# Reading a minibinder interface with a Bacillales DUF1657 protein

A phenylalanine near the end of the target's last helix offers a broad aromatic face to anything that docks beside it. The target is a DUF1657 domain-containing protein from Bacillales, and its partner here is an 84-residue minibinder. All structures and effects on binding are computed by a structure prediction model, not measured.

Target sequence: MLKNIDPEKFALAVISSVSTNGDSPETIAKEKLKLYVAAFEEAVNYNKTVIAENKGQALKEFYGSK

Starting binder: NRLIDDLKRRGKRAIEKIFAGNDDVQDIAKKAIDEITGAKDEKEAEAIARKAAEETKADEGTADAVLEVLLIYIKRLRKVIDDQ

That phenylalanine is target Phe62, initially met by binder Arg10 and Ala14 in helix 1 and Arg76 in helix 4. Both helices also contact target Ile51 and Lys55, while the loop after helix 1 meets the target's N-terminus. Each step makes substitutions in the current lead, the best binder so far.

## Step 1: R10H/I18D

For R10H/I18D, the prediction is that binding worsens greatly. Binder Arg10 had rested on target Phe62 and hydrogen-bonded to target Ser65, while binder Ile18 lay against target Lys55 and Ala58. The variant cannot be placed reliably. Burying aspartate's charge is plausibly costly, but either substitution could be responsible.

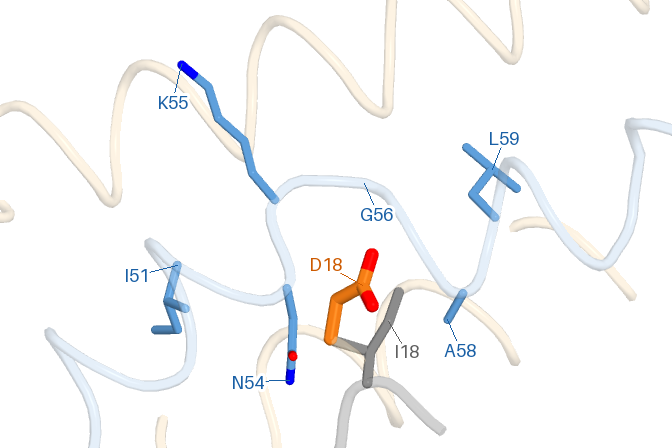
I18D near target Lys55 and Ala58, with the old side chain gray, the new one orange and target residues blue. Dashes in these pictures mark polar contacts in a single prediction; the text goes by what most predictions agree on, which may be fewer bonds.

## Step 2: G21E

If the binder undergoes G21E, the complex is expected to form far less readily. Gly21, in the loop, only grazed target Lys3 and Asn4, and no dependable arrangement emerges with glutamate. The turn may need glycine's small size or unusual backbone angles.

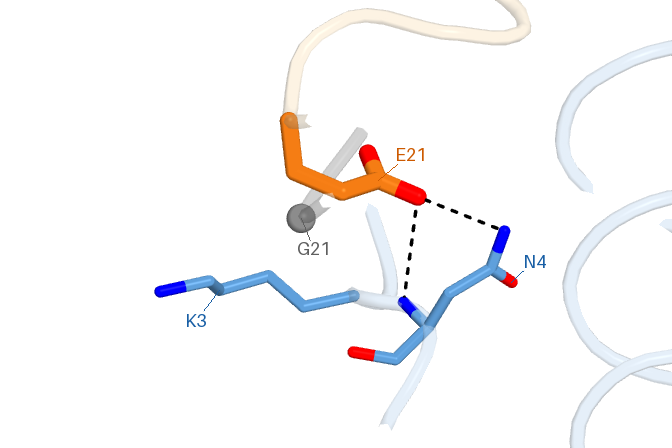
G21E beside target Lys3 and Asn4.

## Step 3: R13Q/A20V

After R13Q/A20V, the binder is predicted to bind about as before, so the current lead stands. In helix 1, Gln13 reaches target Phe62, whereas Arg13 had no stable partner. Val20 loses alanine's contact with target Met1 but keeps the backbone hydrogen bonds to target Asn4, which may explain why it is tolerated.

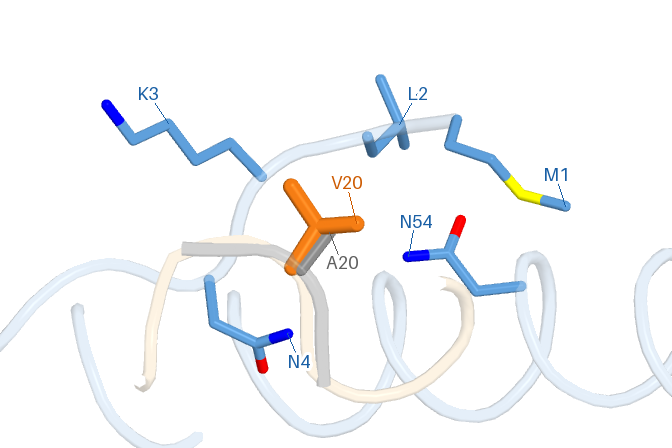
A20V among target Met1, Lys3 and Asn4.

## Step 4: F19R

F19R yields a binder modelled to grip less firmly than the current lead. Phe19, at the end of helix 1, covered target Ile51; arginine merely brushes target Asn4 and Asn54. Binder Ala20 also loses its backbone pairing with Asn4, suggesting that the ring helps position the neighbouring loop.

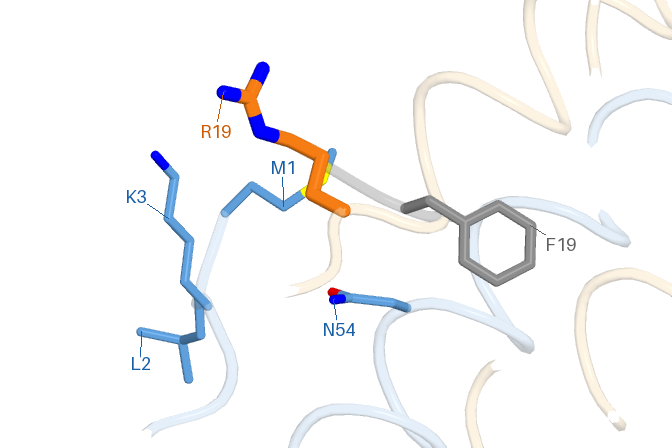
F19R near target Met1, Lys3 and Asn54, with the old binder laid onto the new pose.

## Step 5: A20P

What A20P does to predicted binding is weaken it severely. Binder Ala20 paired its backbone with that of target Asn4, and the variant finds no convincing placement. Proline lacks an amide hydrogen and restricts the backbone, either of which could disrupt that pairing.

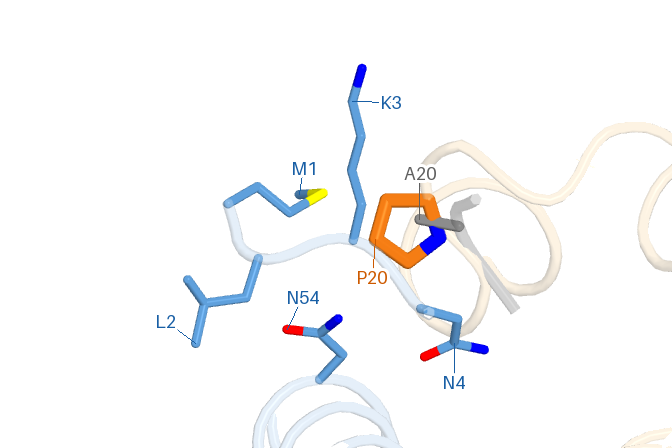
A20P beside target Met1, Lys3 and Asn4.

## Step 6: A20M/A65S

On this prediction, A20M/A65S would make binding stronger, and both substitutions enter the current lead. Met20 retains alanine's contacts with target Met1, Lys3 and Asn4, perhaps offering more packing surface. In helix 4, Ser65 skims target Ile51, as alanine did, and now Lys55 too. Binder Arg10 also settles against target Ser65. Neither substitution can take sole credit.

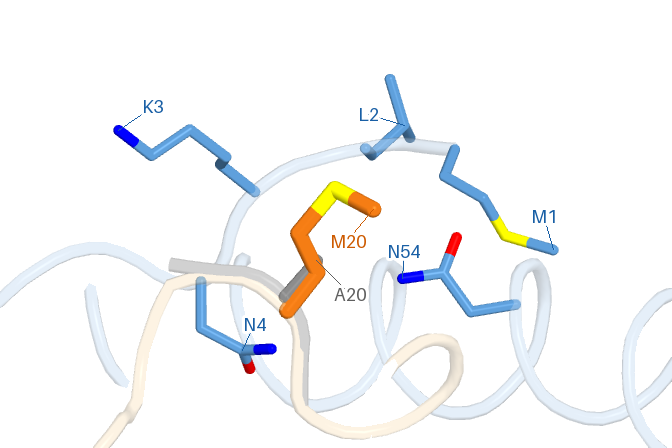
A20M alongside target Met1, Lys3 and Asn4.

## Step 7: G61S

With G61S, computed binding improves, and the serine is carried forward. Gly61 in helix 4 had no lasting contact, whereas serine leans on target Lys48. The gain may come from that added contact, from steadying the helix by replacing a flexible glycine, or from both.

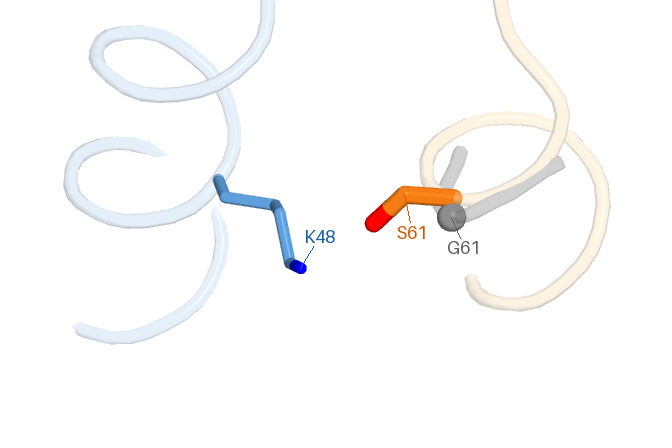
G61S next to target Lys48.

## Step 8: F19L/M20G

If the binder takes on F19L/M20G, its complex is predicted to form much less readily. Phe19 had covered target Ile51 and Met20 had held the target's N-terminus; now no trustworthy docking remains. Both substitutions remove nonpolar surface and glycine may loosen the loop, but their effects cannot be separated.

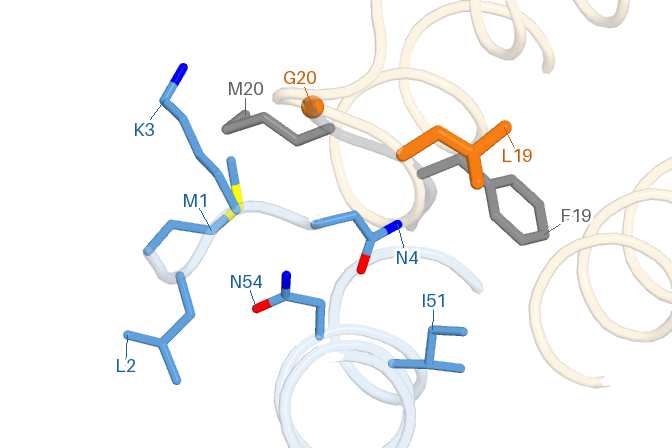
F19L/M20G near target Met1, Lys3, Asn4 and Ile51.

## Step 9: F19L/D59S

After F19L/D59S, the binder is expected to bind far more loosely. Leu19 scarcely reaches target Ile51, and Ser59, in a loop, gives up most of aspartate's contact with target Val44. Leucine's presence in both this step and the last suggests it cannot stand in for the ring, though it is not tested alone.

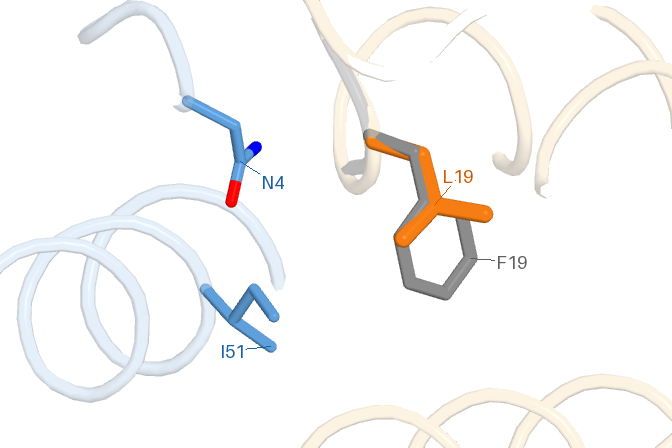
F19L with target Asn4 and Ile51.

## Step 10: I18R/G21Q

I18R/G21Q yields a binder predicted to grip far less firmly than the current lead. Ile18 had lain against target Lys55 and Ala58, with Gly21 near the target's N-terminus; the new contacts are too uncertain to read. Arginine may repel Lys55, and glutamine may strain the turn, as suspected for glutamate.

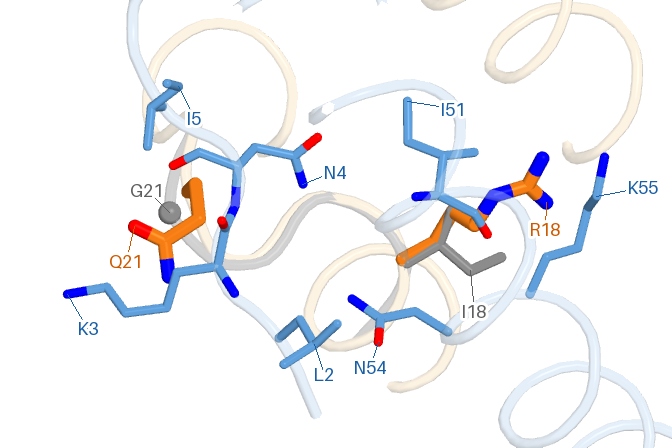
I18R/G21Q near target Lys3, Asn4 and Lys55, with the variant laid onto the earlier design's pose.

## Step 11: L7V/A14L

What L7V/A14L does to modelled binding is strengthen it, and the pair joins the current lead. In helix 1, Val7 contacts target Phe62 as Leu7 did. Ala14 was by now only brushing target Ala58 and Phe62, whereas leucine nestles against both and against Leu59. Filling this hydrophobic patch is the likelier cause, though not an isolated one, and the gain comes despite lost contacts such as binder Ile18 with target Ala58.

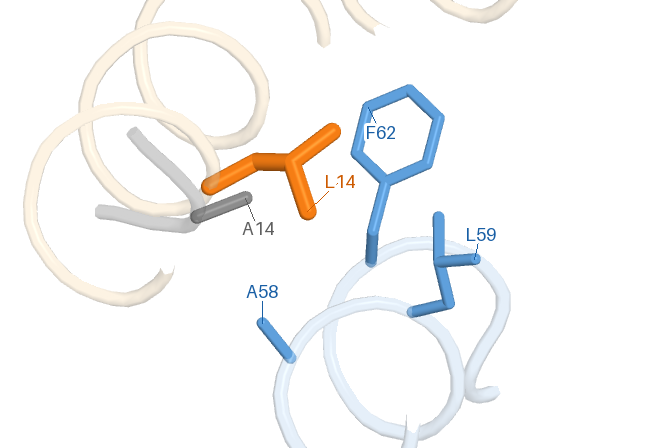
A14L against target Ala58, Leu59 and Phe62.

## Step 12: E68D

On this prediction, E68D would make binding little different, so the current lead keeps Glu68. Either acid forms a salt bridge from helix 4 to target Lys55. The flexible lysine can presumably accommodate a partner one carbon shorter.

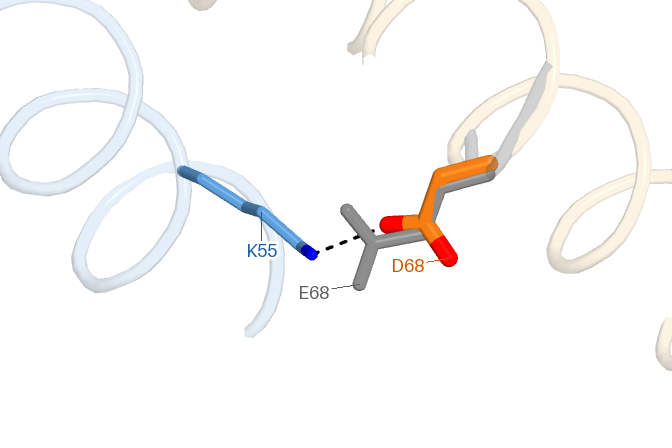
E68D facing target Lys55.

## Step 13: R13E/L14F

For R13E/L14F, computed binding worsens. Phe14 meets the same target residues as leucine, namely Ala58, Leu59 and Phe62, while Glu13 loses arginine's faint contact with target Glu61. The rigid ring may fit less well, or the new acid may repel Glu61; the pair leaves this open.

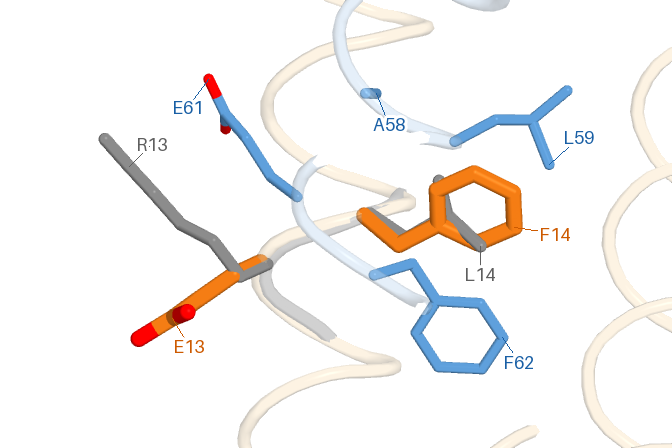
R13E/L14F with target Ala58, Leu59, Glu61 and Phe62.

## Step 14: L14W

If the binder undergoes L14W, the complex is expected to form far less readily. Tryptophan retains leucine's partners, but binder Ile72 loses its hold on target Leu59. The bulky indole probably crowds the patch: touching the same residues does not guarantee the same fit.

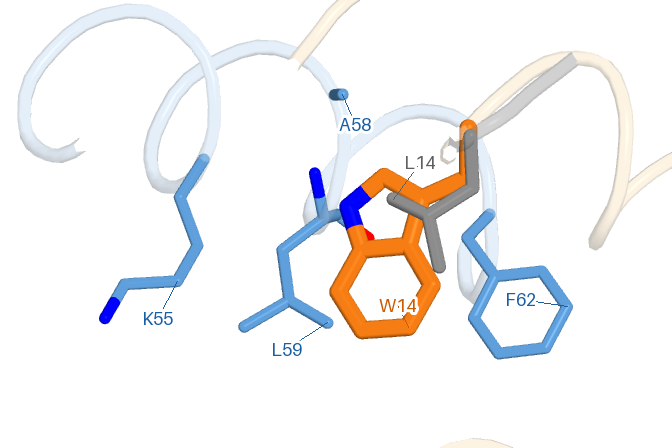
L14W among target Lys55, Ala58, Leu59 and Phe62.

## Step 15: I18H

After I18H, the binder is predicted to bind much more loosely. Histidine still lies on target Lys55, but Ile18's backbone hydrogen bonds to target Asn4 and Asn54 disappear. A flat, polar ring may seat the helix end differently, which would explain how a side-chain substitution costs backbone contacts.

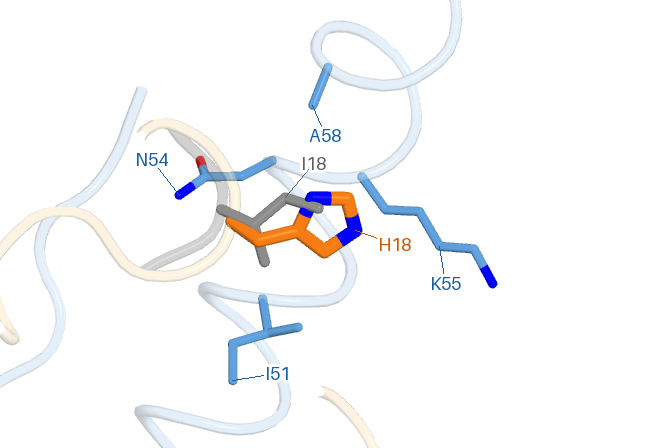
I18H beside target Ile51, Asn54, Lys55 and Ala58.

## Step 16: R10E/I18Y

R10E/I18Y yields a binder whose computed grip is far weaker than the current lead's. Glu10 stays on target Phe62 but lacks arginine's hydrogen bonds to the backbone of target Phe62 and Gly64, which a carboxylate cannot donate. Tyr18 spreads onto target Ala58 and Leu59, yet forfeits the bonds to Asn4 and Asn54. Extra packing apparently cannot repay these combined losses.

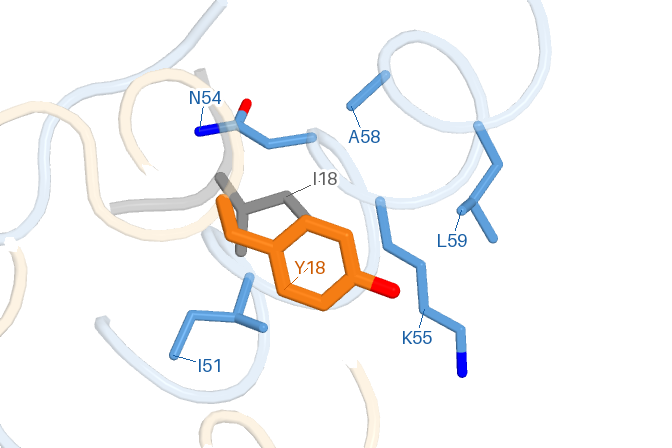
I18Y near target Asn54, Lys55, Ala58 and Leu59.

## Step 17: T62Y/Y73V

What T62Y/Y73V does to predicted binding is leave it roughly as is, and neither helix 4 substitution is kept. Binder Thr62 hardly reached target Ile51; tyrosine contacts target Asn4, Asn47 and Ile51 and hydrogen-bonds to Asn4. Val73 remains on target Phe62, as Tyr73 was. The contacts do not explain the lack of gain.

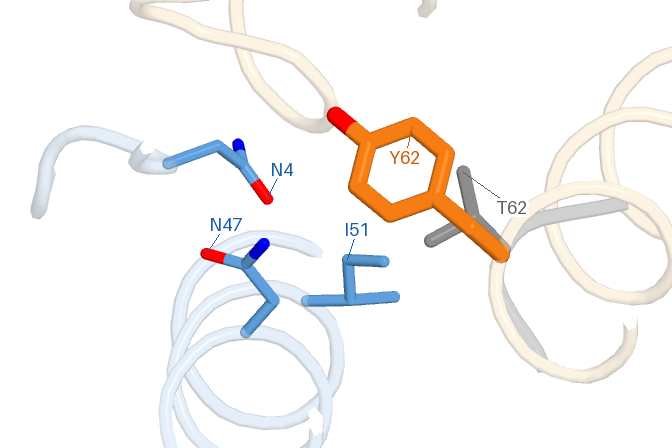
T62Y with target Asn4, Asn47 and Ile51.

## Step 18: R10H/L14G

On this prediction, R10H/L14G would make binding far weaker. His10 loses arginine's hydrogen bonds to the target backbone, and Gly14 leaves target Leu59. Both only graze target Phe62, which also loses binder Tyr73. Together the substitutions seem to dismantle the packing around that ring, and glycine may also destabilize helix 1.

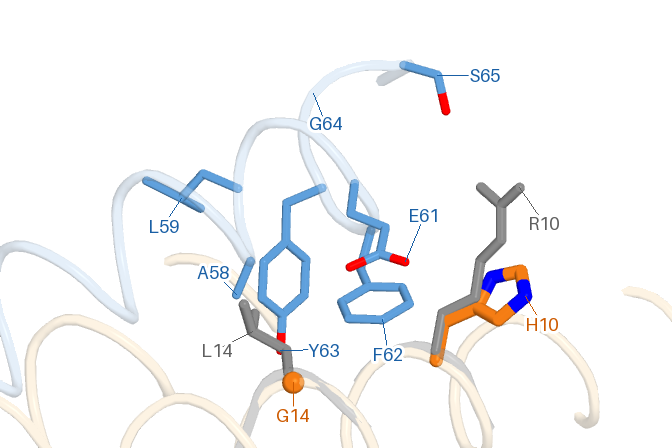
R10H/L14G near target Ala58, Leu59, Phe62, Tyr63 and Gly64.

## Step 19: L14R

With L14R, modelled binding worsens sharply. Leucine had fitted against target Ala58, Leu59 and Phe62, and the variant has no reliable bound position. This nonpolar patch probably offers arginine's charge nothing to replace the water it would shed.

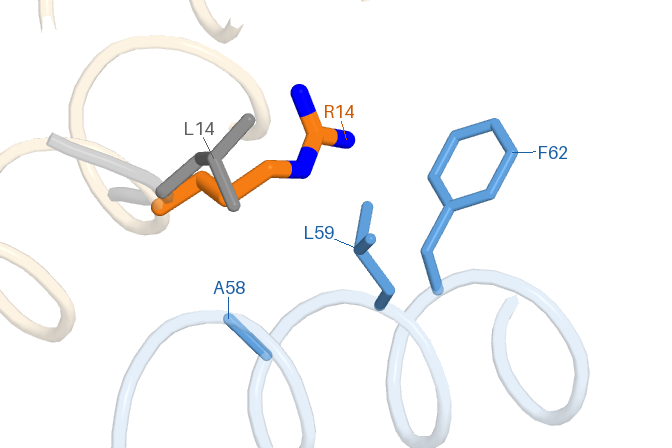
L14R beside target Ala58, Leu59 and Phe62.

## The final design and what this target wants

The best design is the lead from step 11, carrying L7V/A14L/A20M/G61S/A65S. Its interface is confidently modelled, and it is predicted to bind far better than the starting binder.

Final binder: NRLIDDVKRRGKRLIEKIFMGNDDVQDIAKKAIDEITGAKDEKEAEAIARKAAEETKADESTADSVLEVLLIYIKRLRKVIDDQ

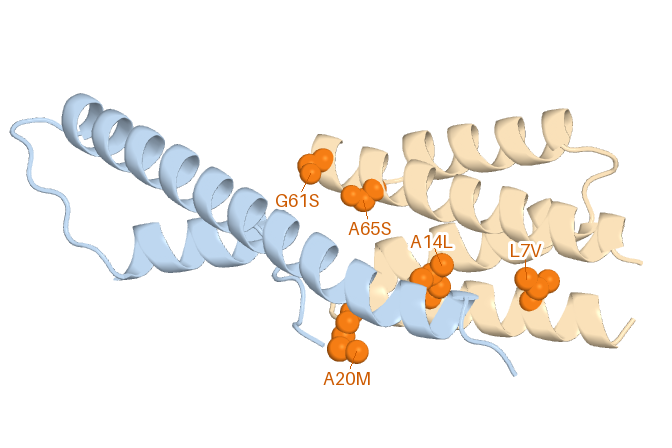
The whole final complex, with the target pale blue, the binder pale orange and side chains that differ from the start as orange spheres.

Around target Ala58, Leu59 and Phe62, the predictions favor a medium-sized hydrophobic side chain at binder position 14. Leucine does best among those tried; tryptophan and arginine are disfavored alone, and phenylalanine and glycine within pairs. Binder Val7, Ile72, Tyr73 and Arg76 surround the target's ring, along with Arg10, whose hydrogen bonds to the target backbone appear worth keeping, although it is never replaced alone.

Where helix 1 ends, the predictions favor Ile18 against target Lys55 and aromatic Phe19 against target Ile51. Position 20 should preserve backbone pairing with target Asn4, as alanine, valine and methionine do, and position 21 is best left as glycine. The choices to avoid are charged or aromatic residues at 18, losing the ring at 19, and proline or possibly glycine at 20.

Along helix 4, the predictions favor serine at 61 beside target Lys48, accommodate serine at 65, and accept either acid at 68 opposite target Lys55. Throughout, a close fit that preserves backbone hydrogen bonds appears to count for more than added bulk.